Researcher: The target is a DUF1364 domain-containing protein from Ralstonia mannitolilytica.

Target sequence: MTYRDRKLLSVIHELPCMNCGIHGMTQAAHRNEGKGMGIKTSDALVAALCVDCHRELDSGKNWLREERRDFWNRMYVKTMQQLIERGLIEVAK

Starting nanobody, numbered sequentially along the chain: QVQLQESGGGLVQAGGSLRLSCAASAANFELFNMGWYRQAPGKERAAAAAAFRSGSTGAADSVKGRFTISRDNAKNTVYLQMNSLKPEDTAVYYCAAQKDIRSGEWYWGQGTQVTVSS

A model of the two together, with the target as the first chain:
């Protein structure tokens, strides 16, 4: 069963874009693995990207699969750091 | 490979306006995502507005409705129109450019000081 968490996705919108830093337009960009079946990956695997940076990741001409994966991974690391450091998610007590 | 020069900063009363300009020396300026970033004393540099190569624009929530970014690809120039200025807008404003988001490489100008007095 794929993990879904609407509250986690909603707090992503509070983060700046991990690439360009713009607030207020941030989307939850799911990891692309498995998207060919029309199913989003786990909600735990989201990167905070604005509309434009998210579009470049998804539709960028001449990107290799490895380049898309590397960029997303770098944005995910920053996203997880920000979620925890800003207190938007916490370790369960 | 890219040089950016800001101008138009200065001292202004709260409620006033300023227009910042950024002249870029870059081949294929239209392929760059451009932005204005600011750093207030004791704070991290933060995005204020972006003008993407797609033609879309964005602004930080703190300045939305007050700051408008625009670009002129024919003149290799980006503008930031700053209206209804507040003392918290006081910062050094930097023009920034990113050609290829894959690499994460950013180019920065020297910055221009904006001071808003109450």
């Amino acid at each position: 069963m794929t993990y879904r968490d609407r509250k986690l996705l909603s707090v992503i919108h509070e983060l700046p874009c991990m690439n360009c830093g713009i607030h207020g337009m941030t989307q939850a960009a799911h990891r692309n693995e498995g998207k060919g079946m029309g199913i989003k990956t786990s909600d735990a695997l989201v990167a905070a990207l604005c509309v434009d940076c998210h579009r470049e990741l998804d539709s960028g001409k001449n990107w290799l699969r490895e380049e898309r994966r590397d960029f997303w991974n770098r944005m995910y690391v920053k996203t997880m750091q920000q979620l925890i450091e800003r207190g938007l998610i916490e370790v369960a007590k | 490979q890219v040089q950016l020069q800001e101008s138009g900063g200065g001292l202004v009363q709260a409620g006033g306006s300023l227009r910042l300009s950024c002249a870029a020396s870059a081949a294929n300026f239209e392929l760059f995502n451009m932005g204005w970033y600011r750093q207030a004393p004791g704070k991290e540099r933060a995005a204020a507005a972006a003008a993407f190569r797609s033609g879309s624009t964005g602004a930080a929530d703190s300045v939305k409705g007050r700051f408008t970014i625009s670009r002129d690809n024919a003149k290799n120039t980006v503008y930031l129109q700053m209206n209804s200025l507040k003392p918290e807008d006081t910062a050094v404003y930097y023009c920034a450019a990113q050609k290829d988001i894959r690499s994460g490489e950013w180019y920065w100008g020297q910055g221009t000081q904006v001071t808003v007095s109450s």

Modeller: The structures and binding effects here are model predictions, so experiments might show something different.

Researcher: The first design makes the substitution G58P in CDR2, where the glycine only grazes target I22 and M25. What happens?

Modeller: The modelled interaction gets stronger, making this the current lead. Proline rests against target M25, probably supplying nonpolar surface that glycine lacks, and it may also stiffen the backbone. Binder F52 shifts from target C50 to C53, and binder S54 loses its hydrogen bond to target D52.

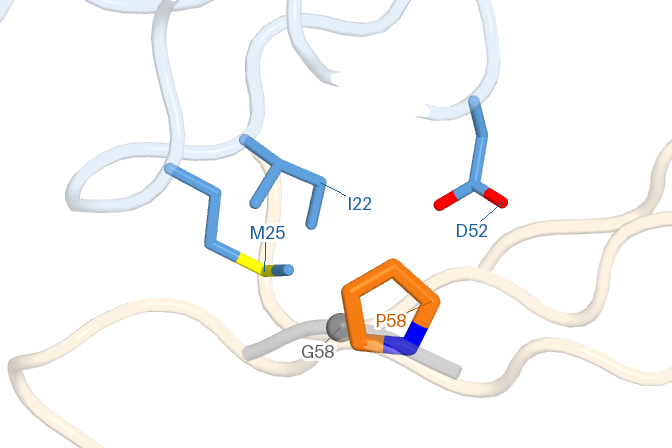
G58P beside target I22, M25 and D52, with the old residue in gray, the new in orange and the target's in blue. Dashes in these pictures mark polar contacts in a single prediction; some don't hold up in repeat predictions, and the text doesn't count them.

Researcher: What about S56G with W106F? The CDR2 serine hydrogen-bonds to target D52, and the CDR3 tryptophan lies against target C20.

Modeller: That design scores below the current lead and is dropped. Glycine has no hydroxyl to offer target D52, and the smaller phenylalanine hardly reaches target N19 and C20. Either loss could be responsible.

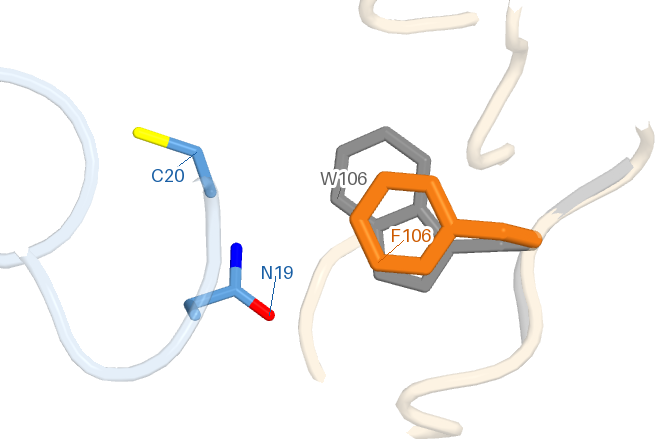
W106F with target N19 and C20.

Researcher: Suppose S56N replaces that same serine, alongside I101V in CDR3. The isoleucine contacts target E56, W63 and F71.

Modeller: The pair is predicted to weaken binding, so neither is kept. Asparagine preserves the bond to target D52 and sits against it, while valine has the same partners as isoleucine. The shorter valine may fill its space less well, but the contacts show no clear cause.

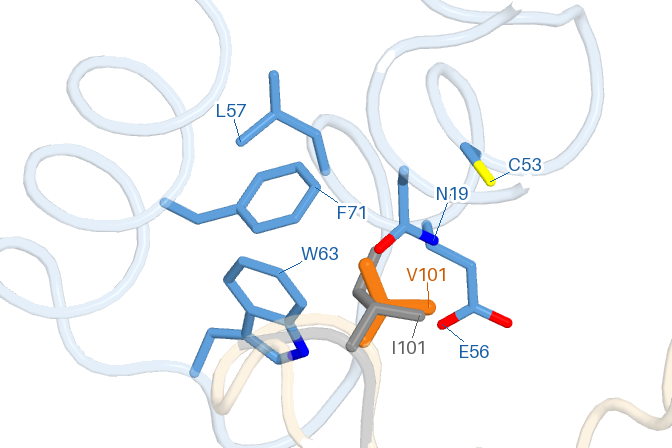
I101V among target N19, C53, E56, L57, W63 and F71.

Researcher: How does I101M fare at that site, combined with R53K? The CDR2 arginine forms a salt bridge with target E56.

Modeller: Together they are computed to be favorable, and both enter the current lead. Lysine maintains the salt bridge. Methionine retains isoleucine's partners and adds target N19, C53 and L57, although a hydrogen bond from binder N33 to target E56 disappears. A long, flexible side chain plausibly suits this largely hydrophobic patch, but the lysine may contribute too.

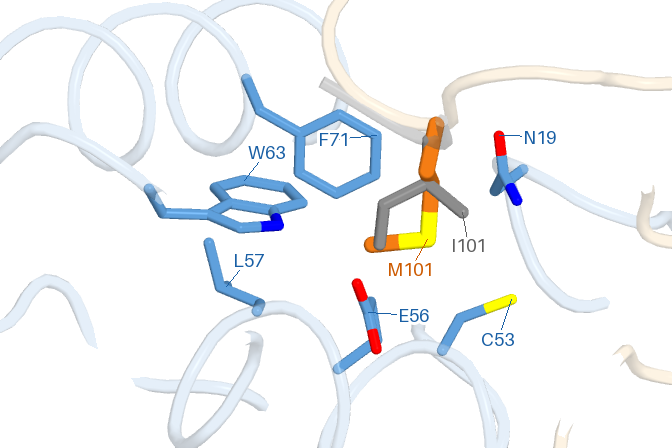
I101M with target N19, C53, E56, L57, W63 and F71.

Researcher: Now take P58N and M101Y. The proline touches target M25, and the methionine spans the patch around target W63 and F71.

Modeller: The modelled interaction becomes much weaker, and the current lead stands. Asparagine gives up target M25 and only brushes I22 and D52. Tyrosine loses target N19 and L57, and binder F52 parts from target C53. A polar amide may be a poor replacement at 58, and a rigid ring may adapt less well at 101.

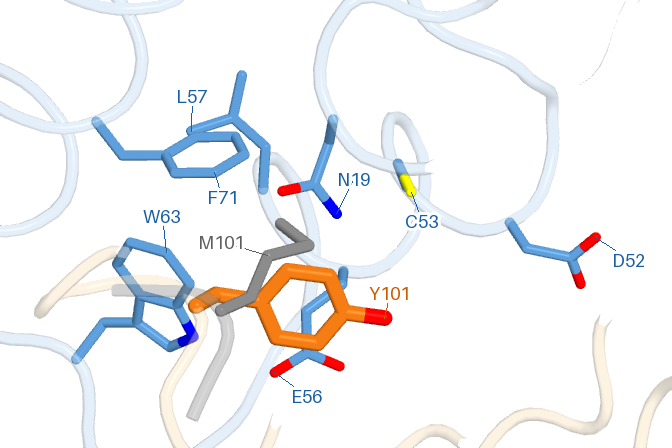
M101Y near target N19, C53, E56, L57, W63 and F71.

Researcher: In CDR3, S103 and G104 both make only glancing contact with target R74. What do S103I and G104S do?

Modeller: Predicted binding is essentially unchanged, and they are not carried forward. The new serine hydrogen-bonds to target R74, while isoleucine remains at its fringe. An added hydrogen bond need not bring a net gain, perhaps because it replaces bonds to water.

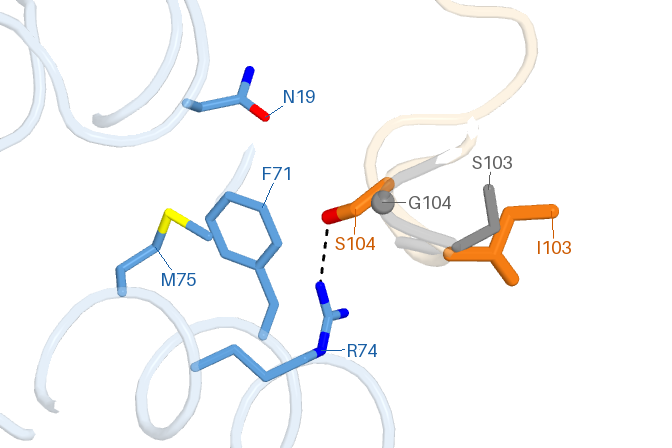
S103I and G104S near target N19, F71, R74 and M75.

Researcher: And Q98Y alone? This CDR3 glutamine hydrogen-bonds to target N19.

Modeller: It is computed to be unfavorable, so glutamine stays. Tyrosine also bonds to target N19, but the salt bridge between binder K53 and target E56 is lost. The bulkier ring may preserve the local contact at the cost of disturbing the fit elsewhere.

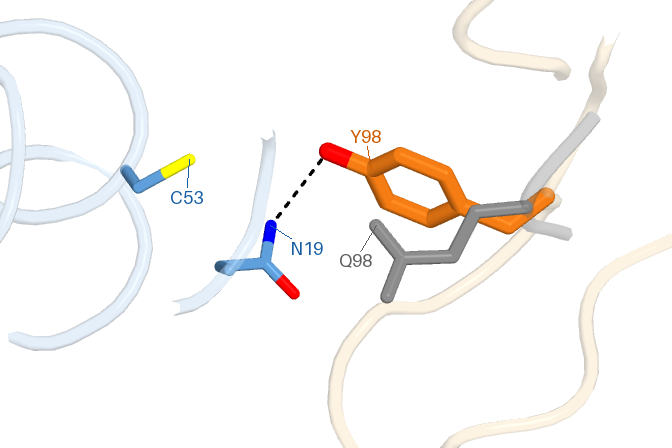
Q98Y beside target N19 and C53.

Researcher: Back in CDR2, consider S56H with P58I, replacing the serine bonded to target D52 and the proline against target M25.

Modeller: This design scores about level with the current lead, which remains in place. Histidine bonds to target D52 and leans against it, and isoleucine covers target I22, M25 and C50. Binder framework residue D61 gains a backbone hydrogen bond with target H23, while binder F52 leaves target C20. The pair preserves a hydrogen-bonding group at 56 and a nonpolar one at 58, which may be why it is tolerated.

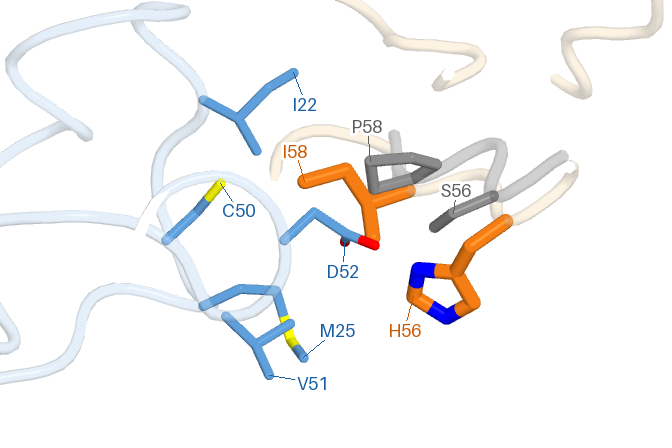
S56H and P58I with target I22, M25, C50, V51 and D52.

Researcher: What if the same serine and proline undergo S56E and P58W?

Modeller: Binding is predicted to weaken sharply, and both are discarded. Glutamate loses the bond to target D52 and brings a like charge into its neighborhood. Tryptophan contacts target I22, H23 and M25 and bonds to the H23 backbone. Binder F52 gains target I22, and binder W106 bonds to the target N19 backbone. However, binder A47, A50 and F52 lose target G21, I22 and C20, respectively. Repulsion, crowding by the large ring, or both could outweigh the additions.

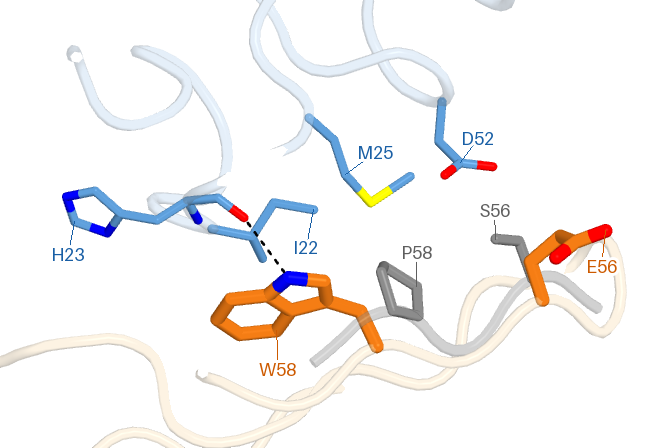
S56E and P58W near target I22, H23, M25 and D52.

Researcher: Another CDR2 design pairs F52D with P58H. The phenylalanine lies across target C20, D52 and C53, and the proline meets target M25.

Modeller: It scores far below the current lead and is set aside. Histidine keeps target M25 and hydrogen-bonds to target D52. The new binder aspartate, though, loses the ring's contacts and sits close to that same negatively charged residue. Lost packing and repulsion are likely costs, though histidine may share the blame.

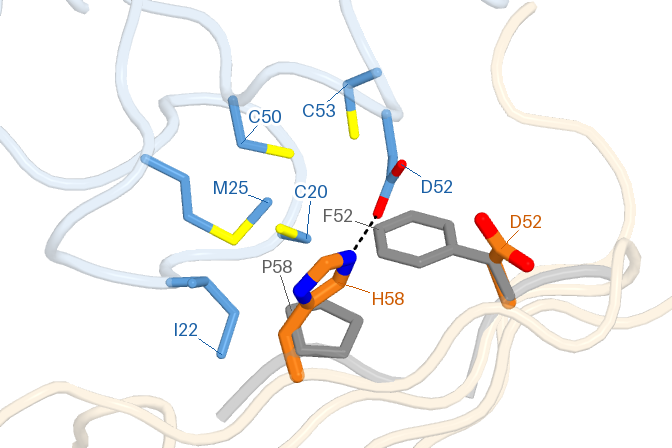
F52D and P58H with target C20, I22, M25, C50, D52 and C53.

Researcher: How about A50V with K99P? The CDR2 alanine touches target I22, while the CDR3 lysine has no lasting target contact.

Modeller: These are predicted to strengthen binding, and both join the current lead. Valine reaches target C20 as well as I22, and proline stays clear of the target. Hydrogen bonds form from the binder S103 backbone to target R74 and from binder W106 to the target N19 backbone, while binder M101 loses target N19 and L57. Valine may fill a small hydrophobic gap and proline may steady CDR3, but their effects cannot be separated.

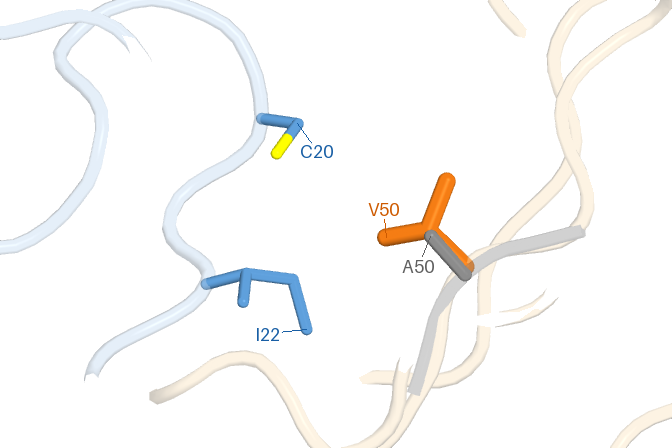
A50V against target C20 and I22.

Researcher: Next come S54F and R102F. The CDR2 serine just skims target D52. The CDR3 arginine forms a salt bridge with target E67, lies against target W63 and bonds to the target N62 backbone, while its own backbone bonds to target R74.

Modeller: The modelled interaction weakens, so the current lead holds. Binder F54 settles against target E56, and binder K53 loses its salt bridge there. Binder F102 contacts target W63 and E67 and retains the backbone bond to R74, but cannot supply the salt bridge or the bond to target N62. The loss of charge pairing at either site could explain it.

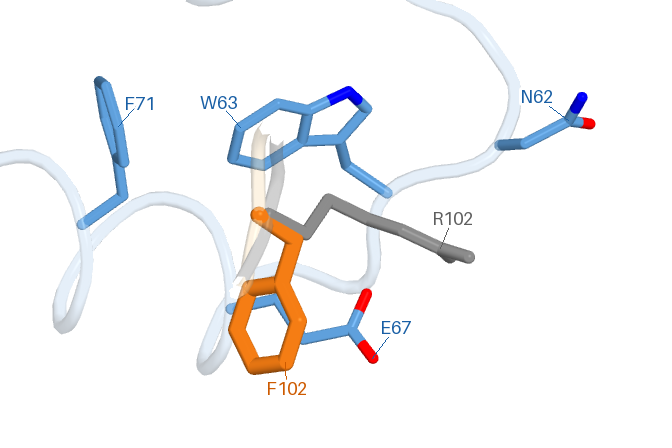
R102F with target N62, W63, E67 and F71.

Researcher: What does R102Y do to that arginine's network, together with F52G, which removes the ring over target C20, D52 and C53?

Modeller: The combination is computed to be strongly unfavorable and is not kept. Glycine makes no sustained contact. Tyrosine touches target W63 and E67 and keeps the backbone bond to R74, but its hydroxyl replaces neither the salt bridge nor the bond to target N62. Both losses probably matter.

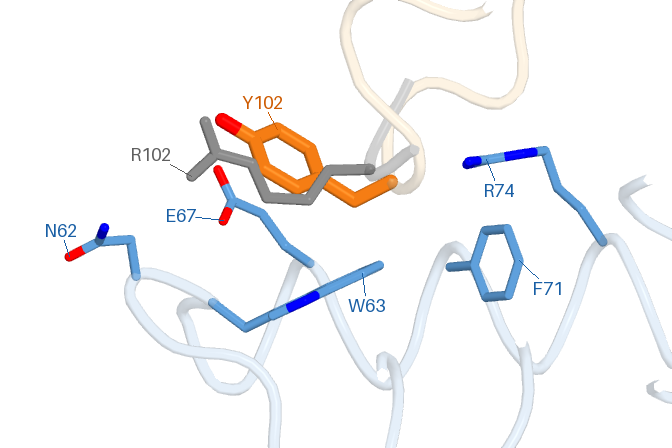
R102Y near target N62, W63, E67, F71 and R74.

Researcher: What about P58L by itself? In the current lead, the proline touches target I22 and M25.

Modeller: Predicted binding hardly moves, and proline is retained. Leucine keeps those partners and extends to target C50, V51 and D52, while binder F52 trades target C20 for C50. Wider contact brings no evident benefit. Since leucine does about as well, nonpolar contact may matter more here than proline's rigidity.

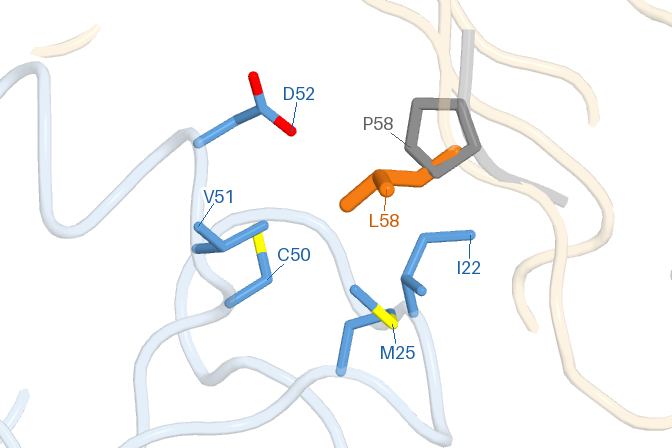
P58L with target I22, M25, C50, V51 and D52.

Researcher: Consider V50S with R102H. The valine sits against target C20 and I22, and the arginine engages target N62, W63, E67 and R74.

Modeller: That scores below the current lead, so both are left out. Serine scarcely reaches valine's partners. Histidine, shorter than arginine and usually neutral, contacts target W63 and E67 and keeps the backbone bond to R74, but lacks the salt bridge and the N62 bond. Binder M101 regains target L57, while binder S103 and W106 lose their hydrogen bonds. Poorer hydrophobic filling and lost charge pairing are both plausible causes.

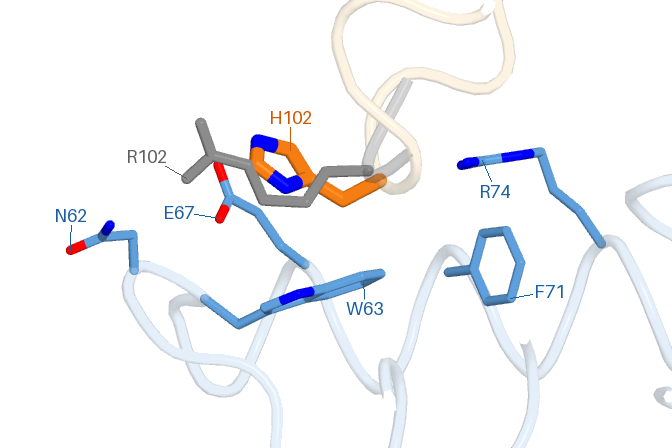
R102H beside target N62, W63, E67, F71 and R74.

Researcher: And M101W with R102L, replacing that arginine and the methionine against target C53, E56, W63 and F71?

Modeller: The modelled interaction is far weaker, and the current lead is unchanged. Tryptophan keeps methionine's partners and adds target L57, but binder K53 loses its salt bridge to target E56. Leucine retains contact with target W63, E67 and R74, without the salt bridge or the N62 bond. Crowding at 101 may compound the missing charge at 102.

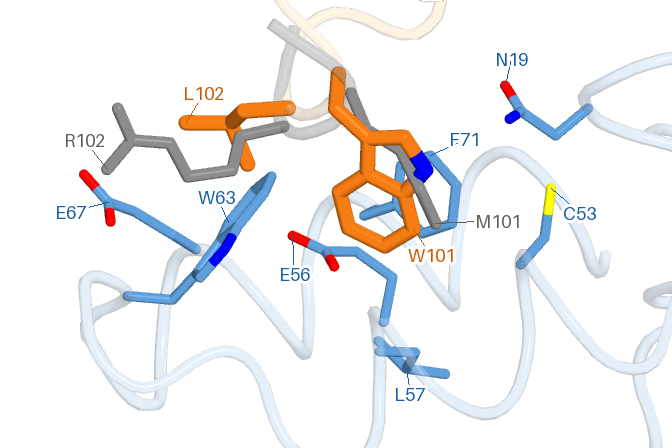
M101W and R102L with target C53, E56, L57, W63, E67 and F71.

Researcher: What happens with F52D and S103N? The phenylalanine covers target C20, D52 and C53, and the serine's backbone bonds to target R74.

Modeller: They are predicted to weaken binding and are not adopted. Aspartate again puts a negative charge beside target D52 in place of the ring, and asparagine loses the bond to target R74. The drop is smaller than with F52D and P58H, though the partner substitution and the lead both differ.

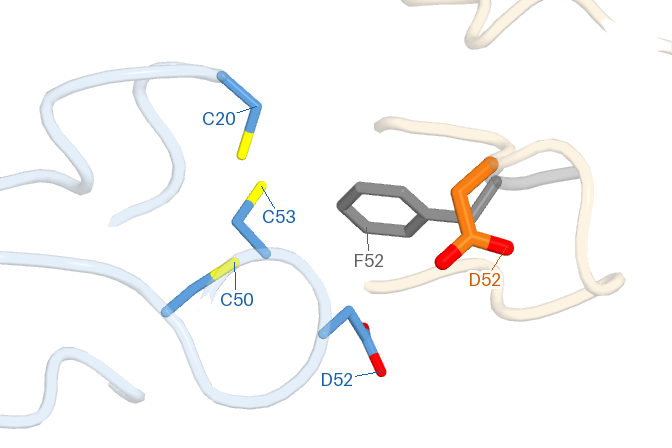
F52D near target C20, C50, D52 and C53.

Researcher: Which design is best overall?

Modeller: The one carrying A50V, R53K, G58P, K99P and I101M. It scores far above the starting nanobody, and its interface is predicted with confidence.

Its sequence is: QVQLQESGGGLVQAGGSLRLSCAASAANFELFNMGWYRQAPGKERAAAAVAFKSGSTPAADSVKGRFTISRDNAKNTVYLQMNSLKPEDTAVYYCAAQPDMRSGEWYWGQGTQVTVSS

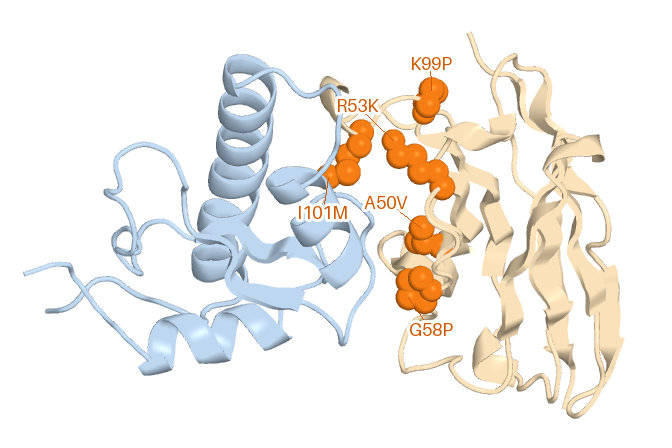
The final complex, with the target in pale blue, the binder in pale orange and side chains differing from the start as orange spheres.

Researcher: What does this target want from a binder?

Modeller: The predictions favor nonpolar side chains of modest size around target C20, I22 and M25: valine at binder 50, and proline or leucine at 58. Binder F52 and W106 add aromatic contact with target C20, and framework Y37 and A47, never varied, cover target C20 to I22. Flexible methionine is favored at binder 101, against target C53, W63 and F71.

The target's acidic residues appear to want positive or hydrogen-bonding partners: binder K53 for target E56, binder R102 for target E67, and serine or perhaps histidine at binder 56 for target D52. Glutamine at binder 98 suits target N19, and proline at 99 may help indirectly.

The predictions argue against acidic side chains near target D52, large aromatics at binder 58, 98 or 101, and replacing binder F52 or R102. Most of this evidence comes from paired substitutions, so individual effects remain uncertain.